# Side-chain swaps in a minibinder against a protein adenylyltransferase

The target was a protein adenylyltransferase from Pseudomonadota, or possibly one domain of it.

Target sequence: MDRYDASHDRYCYPASSVLRNRLNIQDMDDLEAAEREITASTITRVHYTAPPYSLENMKQLHRQLFSDLYEWAGEIRTVDISKGGTRFCTCARIEAEALKIFIKLQEVDWLRKQDKDSFCGLLAEYYCELNMIHPFREGNGRQGSAHSL

Starting binder sequence: MKKRRTILEIAELFFEYLEEGREEDGDGLLDYLAEKPRAFLYVGVLVANMARAAYPELDDEEFNELKEILKQSDPKDGLRLVREMKKARGLQ

Computed backbone of the complex, before any changes:
């Protein structure tokens, strides 16, 4: 088929919902177990990063956690995806929409000097916005959570 | 000085607010995170980093403590506990 066939997502093995990976694992349960084992190791090397933040920080964290498993770790997805009837940000707009969120965060000084309730509530709101951008491809979890188009 | 600002307390409160947030994905974000250890871990690191940046009393030891908890946690068990604590608090 063609290069935009939604039924053959380029991130997955043919006719499968299992993500292509460096270990050539094609069973969903085995891939999930590998993800847990690998991330339990790679998280120990994640270090604090001081502001300012941008999409690049998100890409670097993703790369650090997952590059041993996925060749595309740290790369913005190149397919459009949706969940249920709601489309996530198109690939072409991910960088621009993420920039808007980080500019807002910069304008509020990365939520510094907020009391605890305000910090957590605002961070949750910003995270919900980032989640609607959904910069990285991920496998199916519960059905209907995140699907390639 | 009787203050208690641990990174765990901040993370717990963040997840309580996340449960109250928008649920445009159908099932809530907490249900999604409970099923996706990768996403749960990622969000936890984000919270740890932002809290460490925002509160001068938090340091690398607090940041690393949360990382160890995330590494060892089953997301379903951790998020279930958060929901139970929030429910008990909200019924008071």

All structures and binding changes came from a computational model that scored predicted interfaces; none was measured.

## Round 1: E24T

The binder swap E24T was predicted to be deleterious. Position 24, in helix 1, made no lasting contact with the target as either glutamate or threonine, so the contacts did not explain the loss. Threonine's lower preference for helices may have contributed. The starting design remained the baseline.

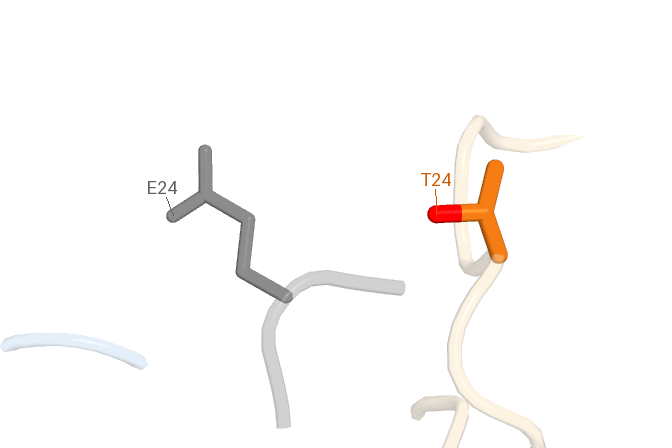
E24T, with the old binder laid onto the new pose, the old side chain gray and the new one orange; target residues, blue in close-ups, are too distant to be drawn. Throughout, dashed lines are the polar contacts of just the one model drawn; only those that persist from model to model count as bonds in the text.

## Round 2: L18F

Predicted binding was reduced by L18F, and the swap was dropped. In helix 1, leucine had rested against target A124 and Y127, whereas phenylalanine kept only Y127. Elsewhere, binder L29 traded target Y127 for M132, and binder R38 lost its salt bridge to target E35. The larger ring may have fitted poorly against this target helix and displaced other contacts.

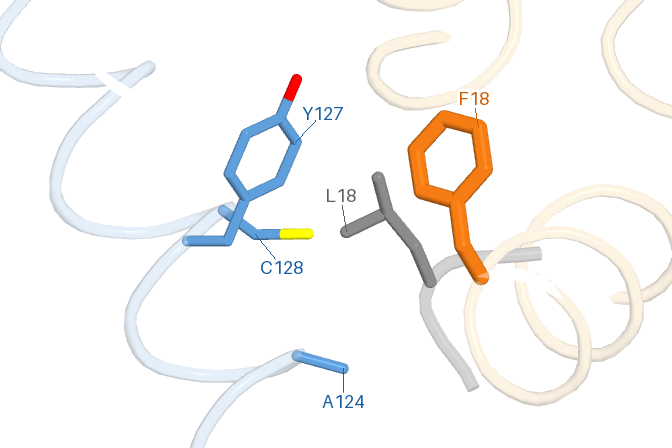
L18F beside target A124, Y127 and C128.

## Round 3: R38E and A39K

Together, R38E and A39K gave a design that was superior by the score, and it became the baseline. In helix 3, position 38 still lay against target E35 and F66, but its salt bridge to E35 gave way to a close pairing of negative charges. K39 formed a salt bridge with target E138, where alanine had held no steady contact, and binder Y42 added packing with target L65. These gains plausibly outweighed the repulsion, although this round could not separate the two swaps.

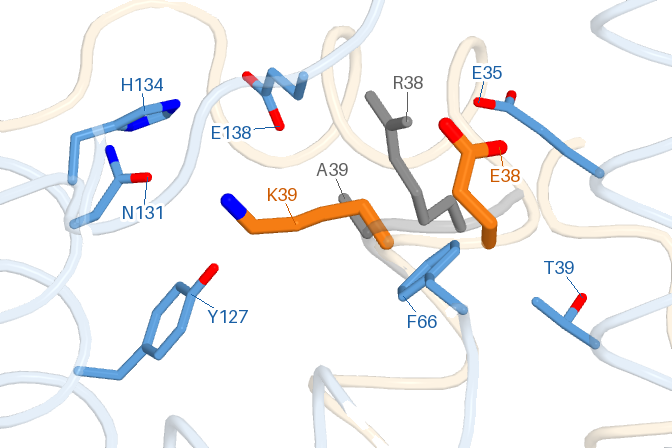
R38E and A39K with target residues including E35, F66 and E138.

## Round 4: L18E and E38Q

The design carrying L18E and E38Q was expected to be a much weaker binder, so neither swap was kept. Binder E18 retained target A124 but lost Y127. Binder Q38 replaced the repulsion with a hydrogen bond to target E35 and still touched F66. Since that change looked chemically benign, the likelier cost was placing a charge in the hydrophobic patch at position 18, though neither swap was tested alone.

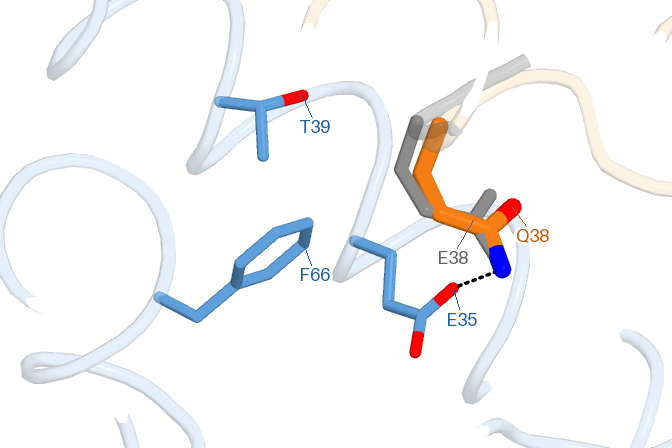
E38Q near target E35, T39 and F66.

## Round 5: V45A and D60S

The predicted effect of V45A with D60S was strongly negative, and the baseline stood. In helix 3, valine had spanned target I43 and L61, while the shorter alanine reached only L61. In helix 4, serine gave up the glancing contact of D60 with target Y48. Binder Y17, Y32 and K36 also lost hydrogen bonds. A gap in the hydrophobic packing at position 45 was a reasonable explanation, but D60S could have shared the responsibility.

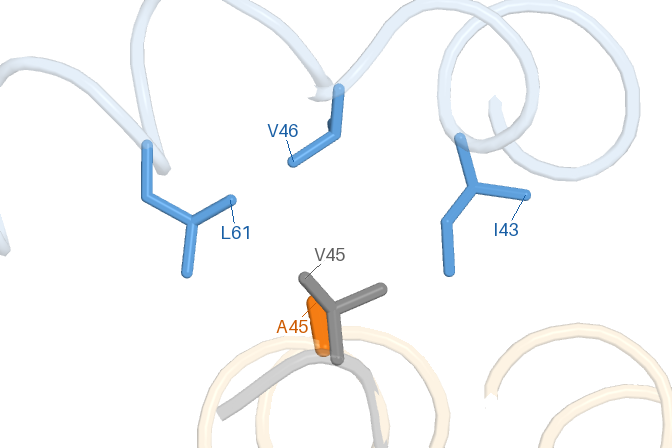
V45A with target I43, V46 and L61.

## Round 6: I69Q

I69Q was predicted to be neutral and was not carried forward. Neither side chain at this helix 4 position engaged the target consistently, which probably explained why a change from hydrophobic to polar was tolerated.

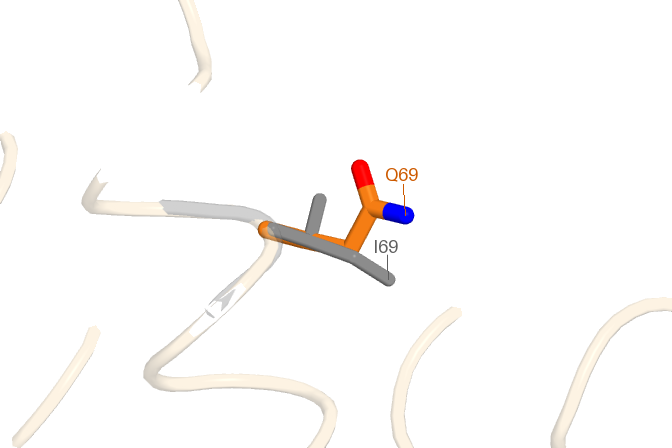
I69Q, with no target residue near enough to be drawn.

## Round 7: E38S

With E38S, predicted binding was essentially unchanged, and the baseline kept E38. Serine removed the like-charge pairing, hydrogen-bonded to target E35 and touched target T39 as well as F66. Farther away, binder E57 gained a salt bridge to target K116, while binder Y55 and K67 lost hydrogen bonds to the target backbone. Either these changes offset one another, or the repulsion at position 38 had cost little.

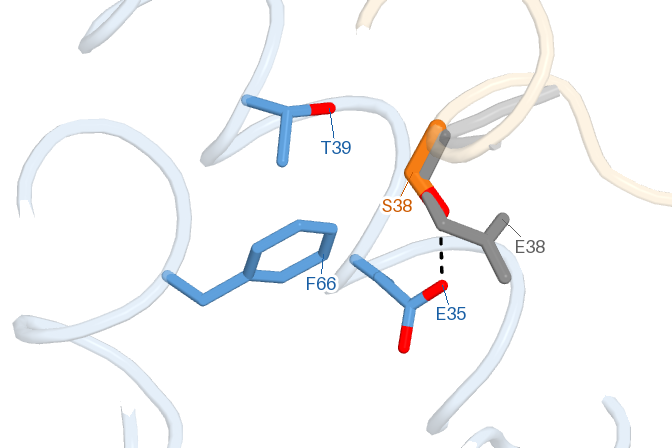
E38S beside target E35, T39 and F66.

## Round 8: K39A

The reversion K39A was inferior by the score, so lysine stayed. Alanine could not replace the salt bridge to target E138, and binder Y42 lost its packing with target L65. Both contacts had appeared in round 3. This single swap isolated the value of K39 and suggested that its positive charge suited the acidic surface nearby.

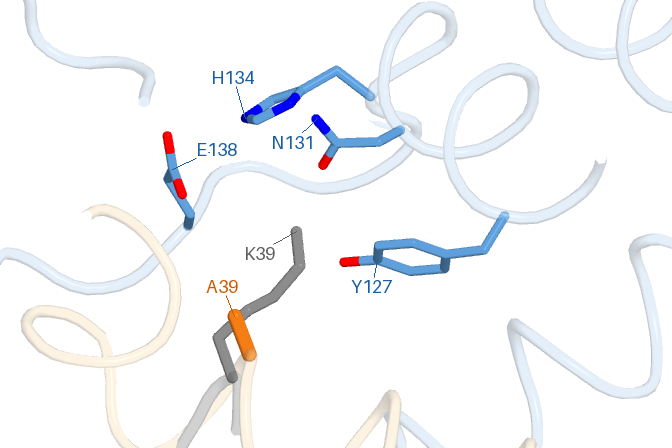
K39A with target Y127, N131, H134 and E138.

## Round 9: E35Q and K67G

Combining the binder swaps E35Q and K67G sharply reduced predicted binding, and both were discarded. Binder E35, in helix 2, had only grazed target Q143, and glutamine made no steady contact here. K67, in helix 4, had packed against target I43 and hydrogen-bonded to the backbone of I43 and V46. Glycine lost all of this, and the pose shifted. Removing that anchor, perhaps while loosening the helix, seemed the more likely cause.

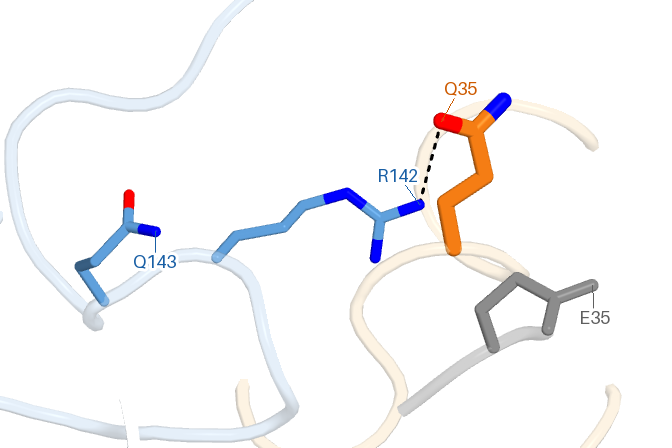
Binder E35Q near target R142 and Q143.

## Round 10: L13I and F63I

L13I with F63I was predicted to be highly deleterious, leaving the baseline in place. In helix 1, position 13 kept target C120 and exchanged D117 for K116. In helix 4, F63 had covered target V46, H47 and Y48, but isoleucine held none of them. Binder Y42 and N49 also lost hydrogen bonds to the target backbone. The target loop may have needed the reach and flat face of a ring, although the pairing left each swap's share uncertain.

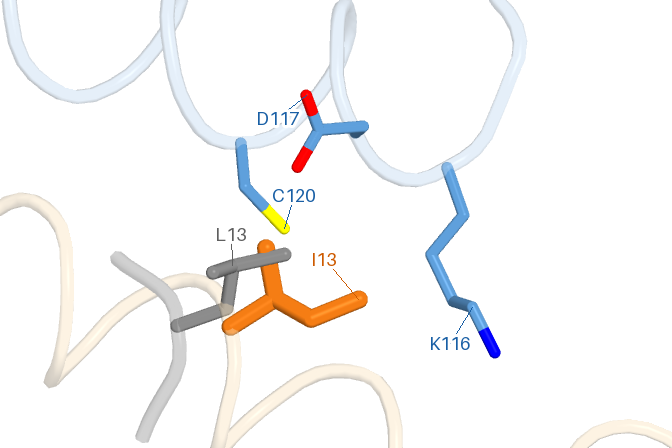
L13I beside target K116, D117 and C120.

## Round 11: Y32F and K39E

A weaker binder was expected from Y32F and K39E, and the pair was not adopted. In helix 2, Y32 had contacted target K83, H134, E138 and G144, with a hydrogen bond to E138. Phenylalanine, lacking the hydroxyl, kept only H134. Binder E39 found a hydrogen bond to target Y127 but put a negative charge where the salt bridge to E138 had been. Each swap thus removed a polar partner of target E138, and either could have contributed.

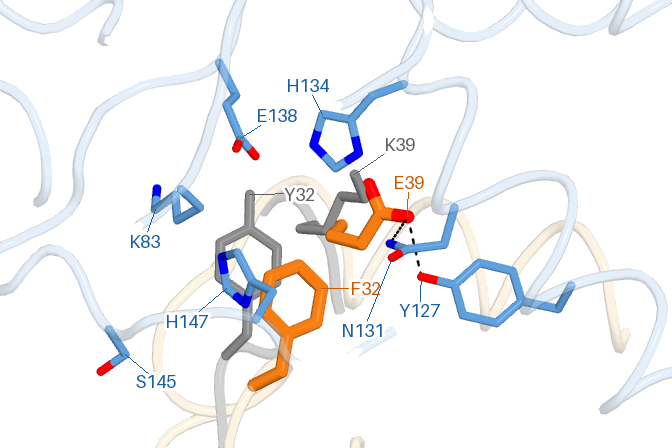
Y32F and K39E with target residues including K83, Y127, H134 and E138.

## Round 12: F14L and K67F

The F14L and K67F variant was far inferior by the score and was set aside. In helix 1, F14 had stretched across target C120, L123, A124 and Y127, while leucine reached only L123 and A124. Binder F67 still touched target I43 but could not make lysine's hydrogen bonds to the backbone. The pose moved, and binder Y42 lost its hydrogen bond to target M58. Weakening two separate attachment points may have caused the drop.

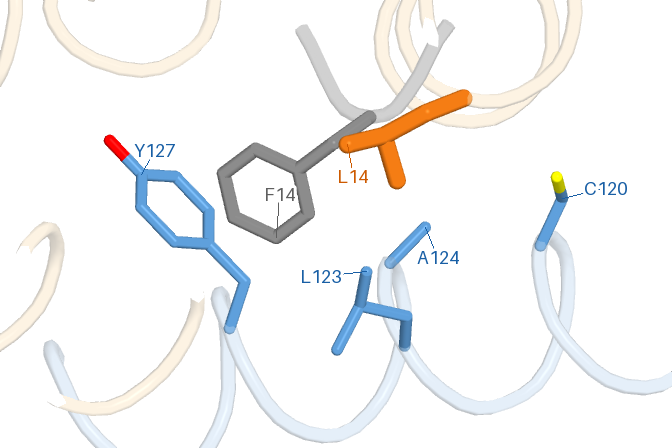
F14L against target C120, L123, A124 and Y127.

## Round 13: Y17M and F63G

For Y17M with F63G, the predicted effect was strongly negative, and the baseline was retained. The model could not place this binder reliably, so its new contacts were unknown. Previously, Y17 in helix 1 had hydrogen-bonded to target D117 and lain over C120 and G121, while binder F63 had covered the target loop from V46 to Y48. Losing both aromatic side chains plausibly left too little to define the pose.

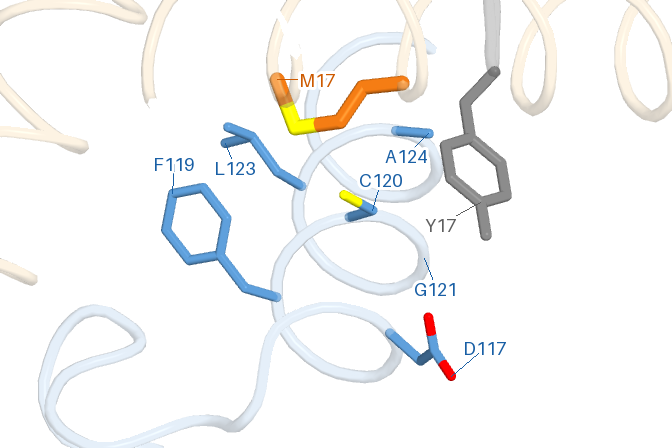
Y17M with target residues including D117, C120 and G121.

## Round 14: E38L and D74E

Predicted binding was reduced with E38L and D74E, so neither was carried forward. Binder L38 removed the charge repulsion and packed against target E35, T39 and F66. In a binder loop, E74 made a salt bridge to target R36, where aspartate had had no regular partner. Both changes looked favorable, and the contacts did not account for the outcome.

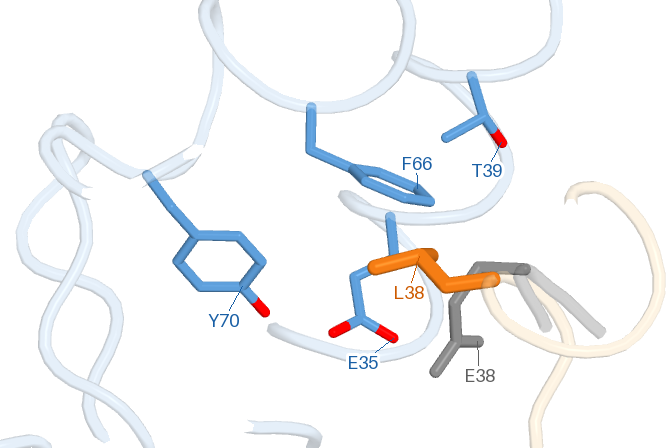
E38L near target E35, T39, F66 and Y70.

## Round 15: L18I and R22K

The helix 1 swaps L18I and R22K were jointly predicted to be neutral, and the baseline did not change. Isoleucine kept target A124 and lost Y127, while position 22 had no stable target contact before or after. Glutamate at position 18 had shown the same contact pattern in round 4, so losing Y127 alone was unlikely to explain that result. Taken with round 2, this suggested a preference for a medium-sized aliphatic side chain.

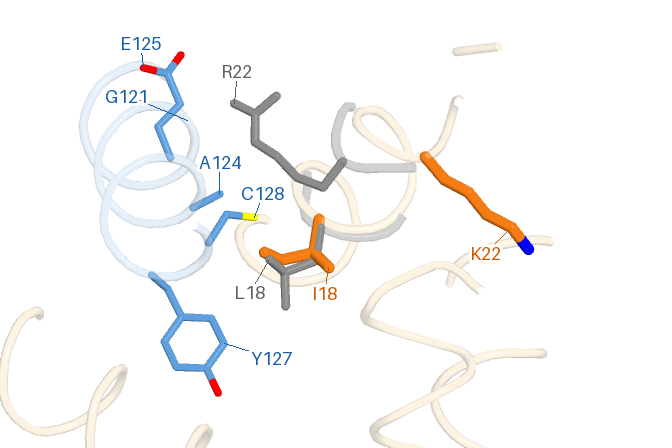
L18I and R22K with target residues including A124, E125 and Y127.

## Round 16: E35Q

On its own, binder E35Q left predicted binding about unchanged and was not adopted. A marginal contact with target Q143 gave way to a backbone hydrogen bond with target R142. Because this swap was tolerated alone, the large loss in round 9 pointed to K67G.

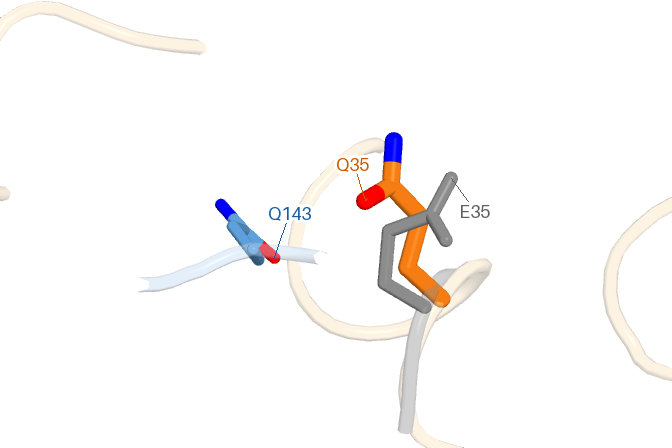
Binder E35Q beside target Q143.

## Round 17: L81R

L81R was predicted to be beneficial and entered the baseline. Neither leucine nor arginine at this helix 5 position made a persistent target contact, but the pose shifted. Binder L29, Y32 and L33 gained packing with target M132, F88 and Y127, respectively. Binder I10 and F14 lost target F119 and C120, and binder K36 lost its hydrogen bond to target G139. The benefit was presumably indirect, perhaps through better seating of helix 2, but the contacts did not show how arginine produced it.

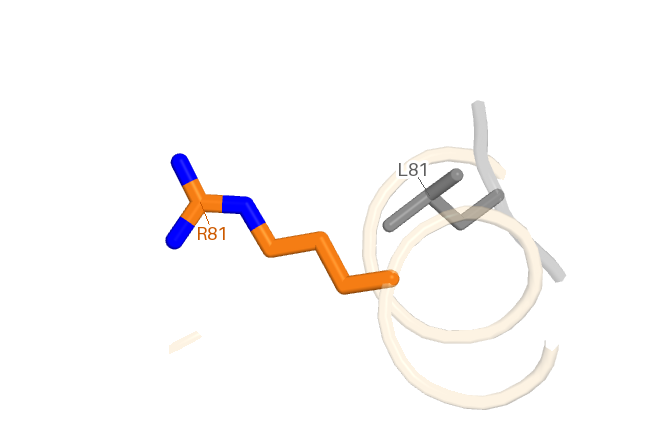
L81R, with the old binder laid onto the new pose and no target residue close enough to be drawn.

## The resulting design

The best design overall carried R38E, A39K and L81R. It was expected to be a much stronger binder than the starting design, and its interface was predicted with confidence.

Final binder sequence: MKKRRTILEIAELFFEYLEEGREEDGDGLLDYLAEKPEKFLYVGVLVANMARAAYPELDDEEFNELKEILKQSDPKDGLRRVREMKKARGLQ

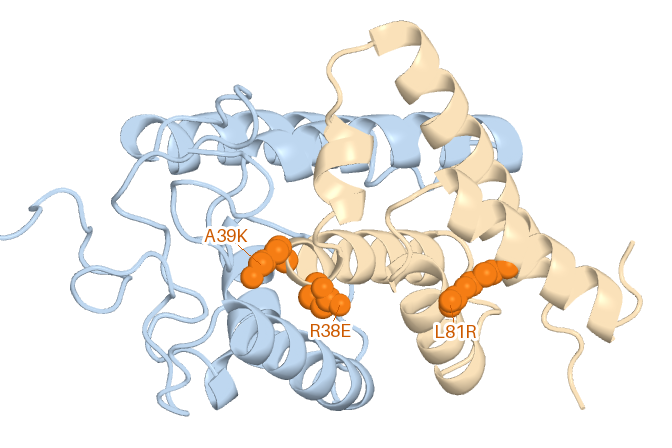
The whole final complex, with the target pale blue, the binder pale orange and the side chains changed by R38E, A39K and L81R as orange spheres.

## What the target wanted from a binder

The predictions favored a broad hydrophobic face. Binder F14, Y17 and L18 covered the target helix from D117 to Y127, with rings apparently preferred at 14 and 17 and a medium aliphatic side chain at 18. In helix 3, binder Y42, V45, L46 and M50 packed around target Y53, L61 and L123. In helix 4, aromatic F63 covered target H47 and Y48, and K67 donated hydrogen bonds to the backbone of target I43 and V46. Several of these preferences rested on paired swaps, and positions 42, 46 and 50 were never varied.

Near the target's acidic E35 and E138, the predictions favored lysine at binder position 39, whose salt bridge moved from E138 to E35 in the final pose. Binder position 38 accepted glutamate or serine, and arginine was preferred to leucine at 81, away from the interface.

The predictions disfavored designs that shrank binder positions 14, 45 or 63, removed the lysine at 67, put a charge or a large ring at 18, or paired an acid at 39 with loss of the Y32 hydroxyl. An added salt bridge or hydrogen bond did not by itself ensure improved predicted binding.